# Design review: a nanobody against a Chryseobacterium KTSC domain-containing protein

The target is a KTSC domain-containing protein from an unclassified Chryseobacterium; the binder is a nanobody (VHH). Every structure and binding outcome below is a computational prediction, not a measurement. Residues are numbered sequentially along each chain.

Target sequence: MTYNLKNVKDLGNIKEVKFEIETYIDDVLSETNDETYLFYYNRSNQIEKIQHKGEKENILENLLPSAVESFKNFAGKLVNDTKINANKVS

Starting binder sequence: QVQLVESGGGLVQPRGSLRLSCAASGFSFSLYNMSWYRQAPGKEREMVSTISNIFDSTNYSDSVKGRFTISRDNAKNTVYLHMNSLKPEDTAVYYCNARNLDGNPWGQGTQVTVSS

Structure prediction before any mutation:
Amino acid sequence: MTYNLKNVKDLGNIKEVKFEIETYIDDVLSETNDETYLFYYNRSNQIEKIQHKGEKENILENLLPSAVESFKNFAGKLVNDTKINANKVS
Amino acid sequence: QVQLVESGGGLVQPRGSLRLSCAASGFSFSLYNMSWYRQAPGKEREMVSTISNIFDSTNYSDSVKGRFTISRDNAKNTVYLHMNSLKPEDTAVYYCNARNLDGNPWGQGTQVTVSS
């Protein structure tokens, strides 16, 4: 799967992140879907959990360790990015 | 403003090698997947390779698999294309671009010419 960033909404301790997700079968693009995730950060800007919007499961608890590391790396880049964070409303 | 500046092109012998660079600015480079495209005269622009920022995955068109390698350096806001075993049919202007970036302009590109 390939996750292409589409949009970020800054909600304070939570960032609402929309991805375009491409699913490949045998290196051929099979499906494209948009999915929205909620990234929850603690007061030290460390990622605590990630949920699919509308669901309560923390996906970091159910992924393989390498996938968890990949999401955590992205979450760190996201919370520290000045251009994305400058897009706050009020 | 978004800027994408390609460099590293030139005239090269068949079976030769080149490394292209793309310097990016004006957007959150490390958050976006980056692609290389190419366009030969009289042809449509085609995707060559993509590098993803999640799962560290890469994708290549069939015409370049095994010969080209895409990489990125987030500290330098730069994406690279290492091209080996070059053929005359690789002659084109090469462009980099960010996936799904709003106001996603094409740069001037960099010309690669593989002599016959």

The site poses a mixed chemical problem. Target residues L5, F19, F71, F74 and L78 offer a greasy surface, but charge surrounds it: acidic E20, E22, D27 and D81, and basic K6 and K77. A binder must bury hydrophobic side chains while answering those charges. The starting design sets L31, I54 and F55 against the greasy surface and R99 beside the acids, with N33 and N100 hydrogen bonding along the strand that carries N4, L5 and K6.

## Trial 1: positions 27 and 99

It was F to I at position 27 (CDR1) with R to Y at position 99 (CDR3) that was evaluated, and the resulting binder was predicted to be much looser than the working design, which stayed unchanged. The binder's R99 had formed salt bridges with target E20 and E22 and lain against N4; F27 only grazed K83. The variant had no reliable predicted placement. Tyrosine carries no positive charge to answer the two acids, a likely factor, though the mutations were not separated.

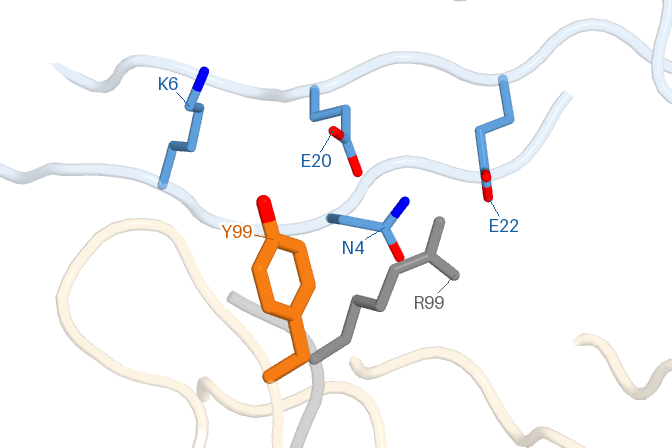
R to Y at position 99 near target N4, K6, E20 and E22; old side chain gray, new one orange, target residues blue. Throughout, dashed lines are the polar contacts of just the one model drawn; the discussion ignores those that don't recur across predictions.

## Trial 2: position 55

With F to R at position 55 (CDR2) applied, binding was presumably much reduced, so F55 remained. In the working design its ring sat against target Y3, A67, S70 and F71. No dependable pose emerged for the arginine. The probable problem is a charged side chain in a pocket that had held an aromatic one.

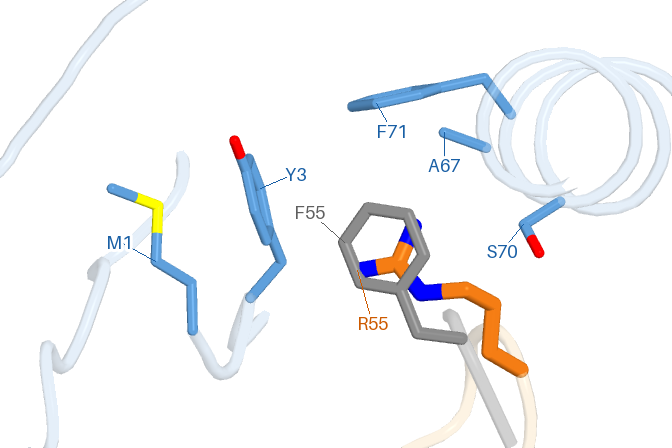
F to R at position 55, with target M1, Y3, A67, S70 and F71.

## Trial 3: positions 26, 27 and 32

Once G to S at position 26, F to I at position 27 and Y to R at position 32 were made, all in CDR1, the binder was predicted to grip the target more loosely than the working design did. None was kept. Y32 had rested on target L5, while G26 and F27 made only slight contact with K83. The variant's pose was uncertain. Arginine offers a charge where L5 had met an aromatic ring, which may have contributed, but the three changes came together.

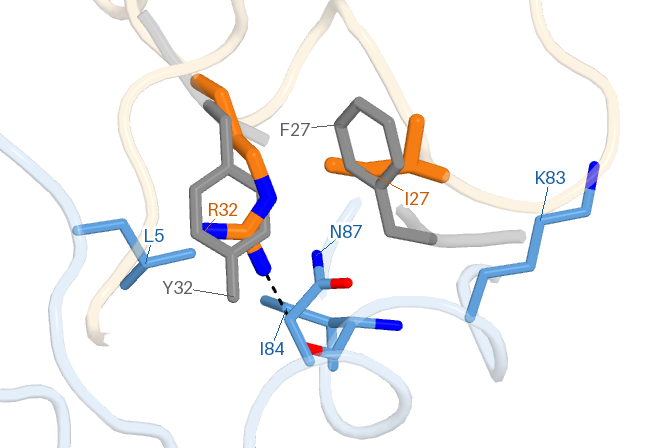
Y to R at position 32 and F to I at position 27, with target L5, K83, I84 and N87.

## Trial 4: position 55

It seems that F to H at position 55, when placed in the working design, was strongly unfavorable to predicted binding; phenylalanine stayed. Histidine is aromatic too, yet the model could not place it confidently against Y3, A67, S70 and F71. Its ring is more polar than phenylalanine's, so the pocket seems to ask for a greasy ring, not merely a flat one.

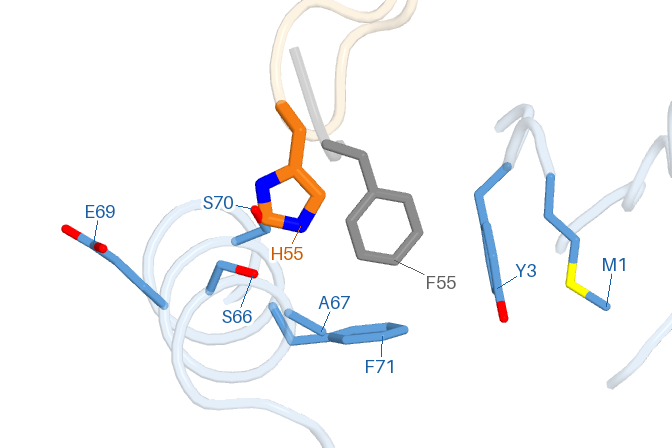
F to H at position 55, with target M1, Y3, S66, A67, E69, S70 and F71.

## Trial 5: positions 32, 52 and 54

It was Y to N at position 32 (CDR1), with S to M at position 52 and I to F at position 54 (both CDR2), that was evaluated, and the result was predicted to be a much looser binder than the working design, which was retained. Y32 had touched target L5, I54 had filled space beside Y3, F19 and F74, and S52 had only brushed T2. No trustworthy pose was found. Asparagine is a smaller, more polar partner for L5, one plausible cost among three inseparable changes.

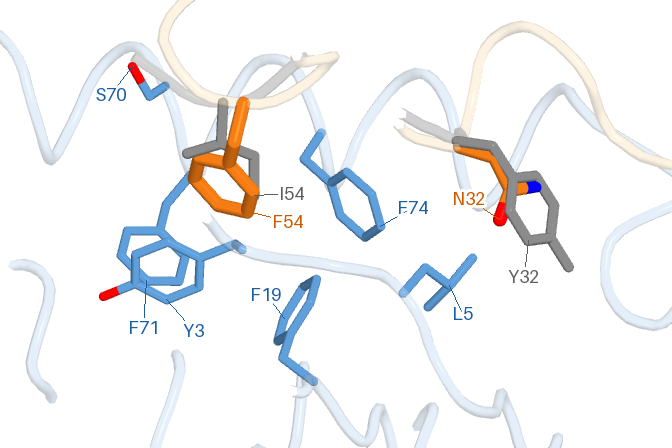
I to F at position 54 and Y to N at position 32, with target Y3, L5, F19, S70, F71 and F74.

## Trial 6: positions 30 and 55

With S to I at position 30 (CDR1) and F to K at position 55 (CDR2) applied, binding was presumably much reduced, and neither mutation was carried forward. S30 had made only marginal contact with target K77, whereas F55 had covered Y3, A67, S70 and F71. The variant again lacked a dependable pose. Lysine, like arginine, brings a positive charge to a largely hydrophobic pocket, a likely but unisolated cause.

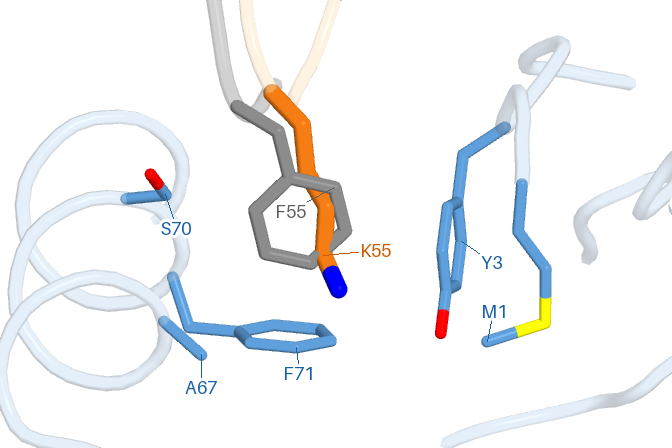
F to K at position 55, with target M1, Y3, A67, S70 and F71.

## Trial 7: positions 33, 54 and 57

Once N to S at position 33 (CDR1), I to L at position 54 and S to T at position 57 (both CDR2) were made, the binder was predicted to grip the target more tightly than the working design did. All three were carried forward. S33 kept the hydrogen bonds to N4 and the backbone of Y3 and also lay against N4. L54 kept Y3, F19 and F74 and added S70 and F71; T57 lightly touched M1 and T2. Elsewhere, S52 gained a hydrogen bond to Y3's backbone and N59 met Y24. Leucine's wider hydrophobic contact probably helped, but credit cannot be divided.

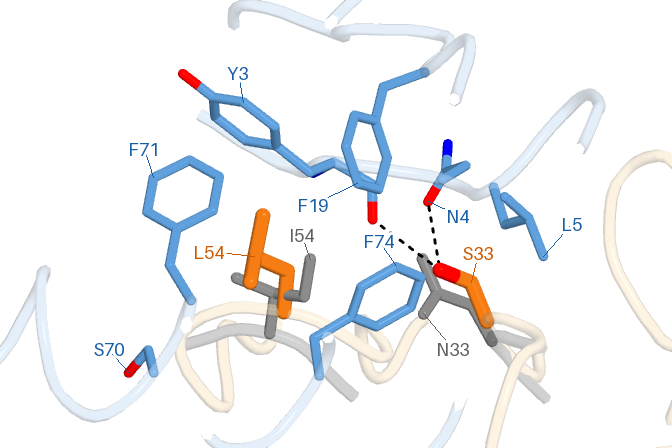
I to L at position 54 and N to S at position 33, with target Y3, N4, L5, F19, S70, F71 and F74.

## Trial 8: positions 100 and 103

It seems that N to G at position 100 with G to D at position 103 (both CDR3), when placed in the working design, was unfavorable to predicted binding, and both were dropped. N100's side chain had hydrogen bonded to target E20 and the backbone of L5 while lying against K6. Glycine, having no side chain, only grazed L5 and K6. R99 gained contact with N4, evidently not enough to compensate. Position 103 touched nothing steadily before or after, so its share is unclear.

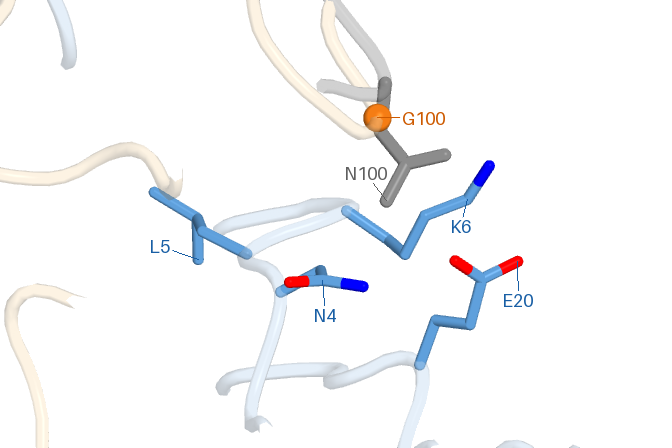
N to G at position 100, with target N4, L5, K6 and E20.

## Trial 9: positions 26, 31 and 100

It was G to I at position 26 and L to P at position 31 (both CDR1), with N to R at position 100 (CDR3), that was evaluated, and the resulting binder was predicted to be much looser than the working design, which stood. L31 had covered target F74, K77, L78 and D81; N100 had bonded to E20 and L5's backbone; G26 had no steady contact. The variant could not be placed confidently. Arginine would put a positive charge near K6, a possible penalty, but no one mutation can be blamed.

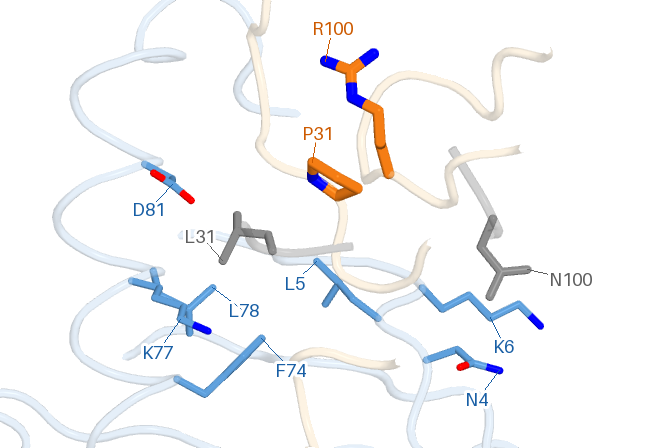
L to P at position 31 and N to R at position 100, with target N4, L5, K6, F74, K77, L78 and D81.

## Trial 10: positions 26, 28 and 52

With G to D at position 26 and S to V at position 28 (both CDR1), and S to P at position 52 (CDR2), applied, binding was presumably much reduced. The working design was unchanged. S28 had sat against target D81, and S52's side chain had hydrogen bonded to Y3's backbone; G26 had no steady partner. No reliable pose was obtained. Valine and proline lack the hydroxyl of the serines they replaced, which may matter, though the trial separates nothing.

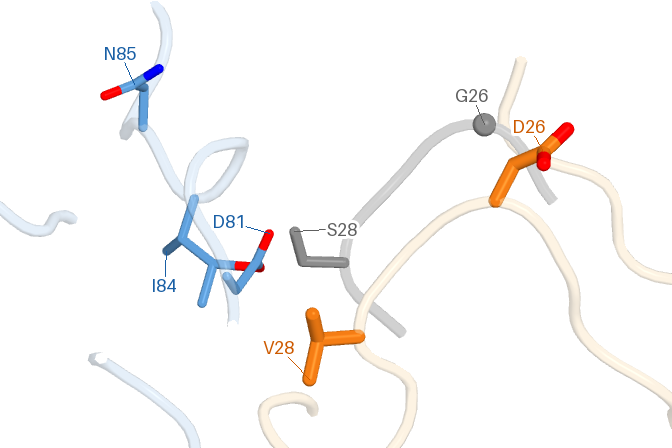
S to V at position 28 and G to D at position 26, with target D81, I84 and N85.

## Trial 11: positions 57 and 100

Once T to S at position 57 (CDR2) and N to G at position 100 (CDR3) were made, the binder was predicted to grip the target more loosely than the working design did, so T57 and N100 stayed. Serine kept a faint touch on target M1 but lost T2. Glycine gave up the hydrogen bonds to E20 and L5's backbone, leaving slight contact with L5 and K6. That larger loss is the likelier cause, again without isolation.

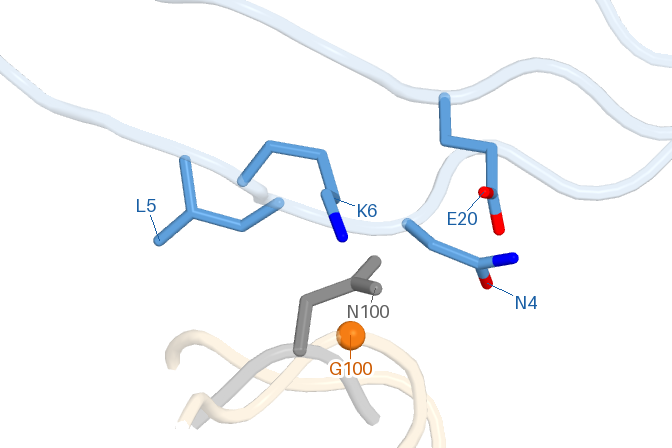
N to G at position 100, with target N4, L5, K6 and E20.

## Trial 12: positions 30 and 53

It seems that S to A at position 30 (CDR1) with N to D at position 53 (CDR2), when placed in the working design, was favorable to predicted binding. Both were carried forward. N53 had only skimmed target F74 and K77; D53 lay against K77 and formed a salt bridge with it, opposite charges being a plausible source of the gain. A30 touched K77 as lightly as S30 had. S52 lost its hydrogen bond to Y3's backbone, apparently an affordable loss here.

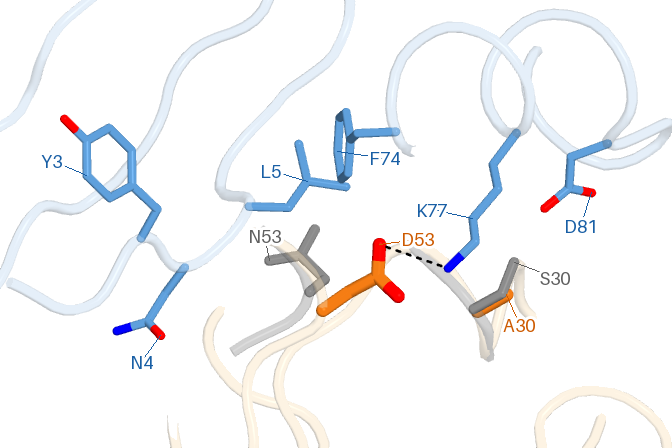
N to D at position 53 and S to A at position 30, with target Y3, N4, L5, F74, K77 and D81.

## Trial 13: positions 30 and 100

It was A to S at position 30 (CDR1) with N to G at position 100 (CDR3) that was evaluated, and the result was predicted to be a looser binder than the working design, which kept A30 and N100. S30 still only skimmed target K77, and D53 no longer lay against that lysine. At position 100 the hydrogen bonds to E20 and L5's backbone vanished once more, as expected without a side chain. This pair alone does not divide the blame.

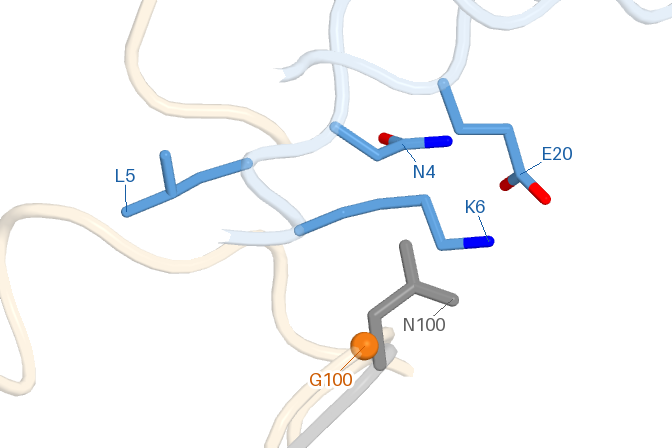
N to G at position 100, with target N4, L5, K6 and E20.

## Trial 14: positions 31, 33 and 59

With L to Y at position 31 and S to H at position 33 (both CDR1), and N to M at position 59 (CDR2), applied, binding was presumably much reduced, and none was adopted. L31 had covered target L5, F74, K77 and L78; S33 had bonded to N4; N59 had bonded to T2 and lain against Y24. The variant had no dependable pose. Methionine cannot replace asparagine's hydrogen bond, one possible cost among three.

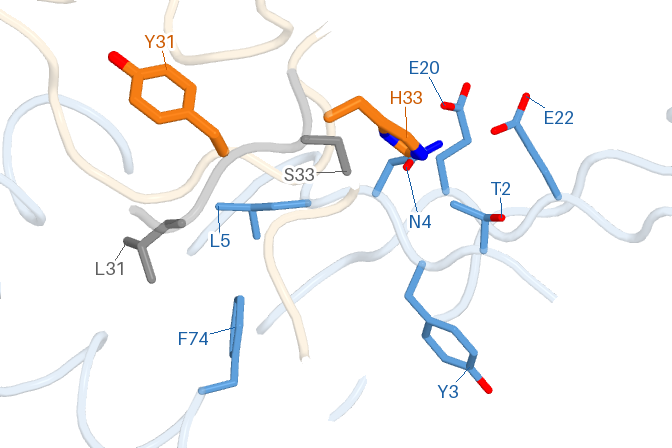
L to Y at position 31 and S to H at position 33, with target T2, Y3, N4, L5, E20, E22 and F74.

## Trial 15: position 30

Once A to S at position 30 was made alone, the binder was predicted to grip the target about as tightly as the working design did, and A30 was retained. S30 lay more fully against target K77, while D53 lost its packing there, a seemingly even trade. This clarifies two earlier trials: glycine at position 100 probably caused most of the loss in trial 13, and D53 most of the gain in trial 12.

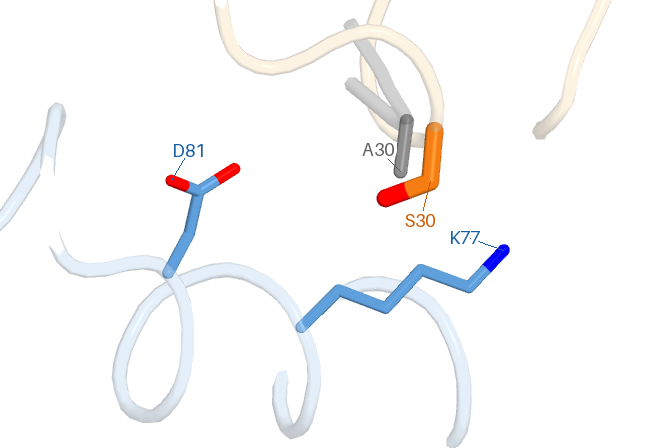
A to S at position 30, with target K77 and D81.

## Trial 16: position 53

It seems that D to A at position 53, when placed in the working design, was favorable to predicted binding, and A53 was carried forward. The salt bridge to target K77 disappeared, yet the backbones of A53 and A30 each gained a hydrogen bond to K77. Those bonds may offset the lost charge pairing, but the contacts do not fully explain a net gain.

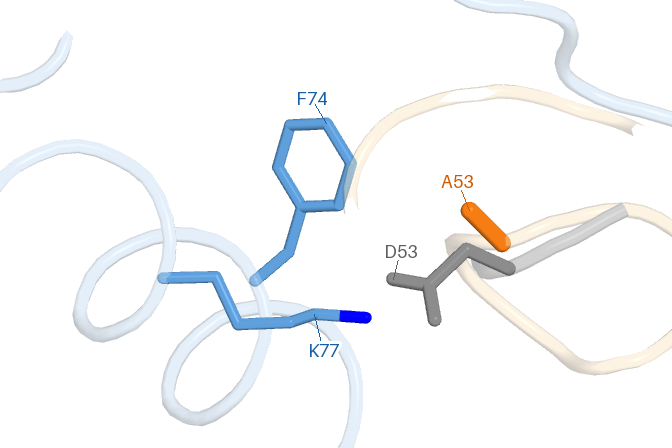
D to A at position 53, with target F74 and K77.

## Trial 17: positions 33, 57 and 100

It was S to N at position 33 (CDR1), T to N at position 57 (CDR2) and N to G at position 100 (CDR3) that was evaluated, and the resulting binder was predicted to be much looser than the working design, which was kept. N33 bonded to target N4 and Y3's backbone, but N57 lost T2, and G100 lost E20 and K6. S28 also left D81, and N59 left T2 and Y24. The missing side chain at position 100 likely contributed; the rest cannot be apportioned.

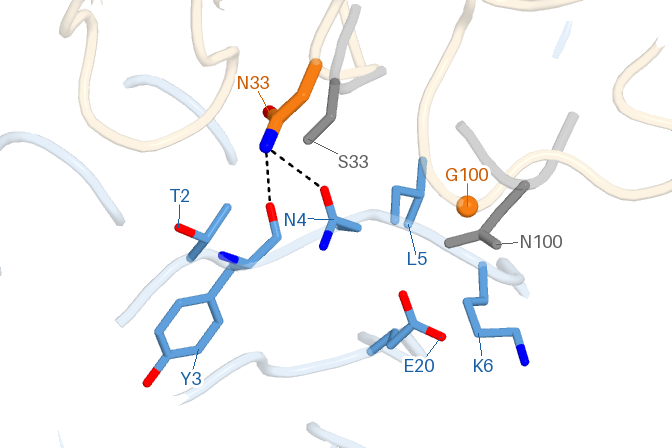
S to N at position 33 and N to G at position 100, with target T2, Y3, N4, L5, K6 and E20.

## The best design

The working design from trial 16 finished as the best overall, predicted to bind far more tightly than the start. It carries A30, S33, A53, L54 and T57.

Final binder sequence: QVQLVESGGGLVQPRGSLRLSCAASGFSFALYSMSWYRQAPGKEREMVSTISALFDTTNYSDSVKGRFTISRDNAKNTVYLHMNSLKPEDTAVYYCNARNLDGNPWGQGTQVTVSS

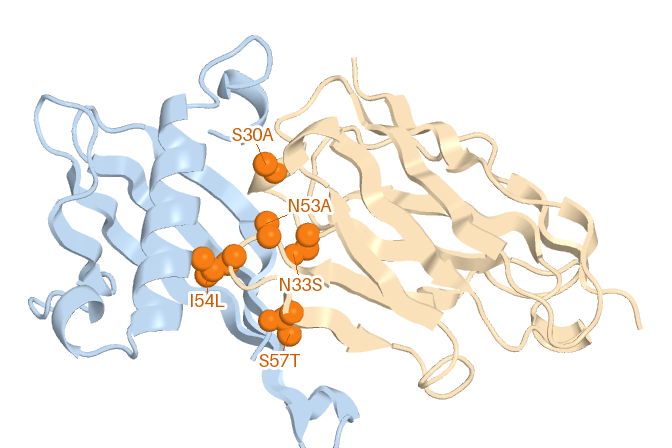
The whole final complex, target pale blue and binder pale orange, with side chains that differ from the start as orange spheres.

## What this target wants from a binder

The predictions favor a greasy core with polar, charge-matched edges. Position 55 gives the clearest lesson: keep phenylalanine against target Y3, A67, S70 and F71, since arginine and histidine each failed alone and lysine failed in company. Leucine suits position 54, beside F19, F71 and F74, and position 31, beside L5, F74 and L78, though neither was tested alone. Tyrosine at position 32 is worth keeping against L5.

At position 100, keep asparagine, which reaches E20, K6 and L5's backbone. Glycine accompanied a predicted loss in all four of its trials, and arginine in its one. Keep R99 for E20 and E22; its only replacement, tyrosine, came with another mutation.

Near K77, small residues serve well: alanine and serine were nearly interchangeable at position 30, and alanine surpassed aspartate at position 53, so a salt bridge there is not essential. S33, T57 and N59 make sensible polar contacts with N4, T2 and Y24, but their individual worth remains unsettled. Above all, avoid placing charge in the position 55 pocket or stripping the side chain from position 100.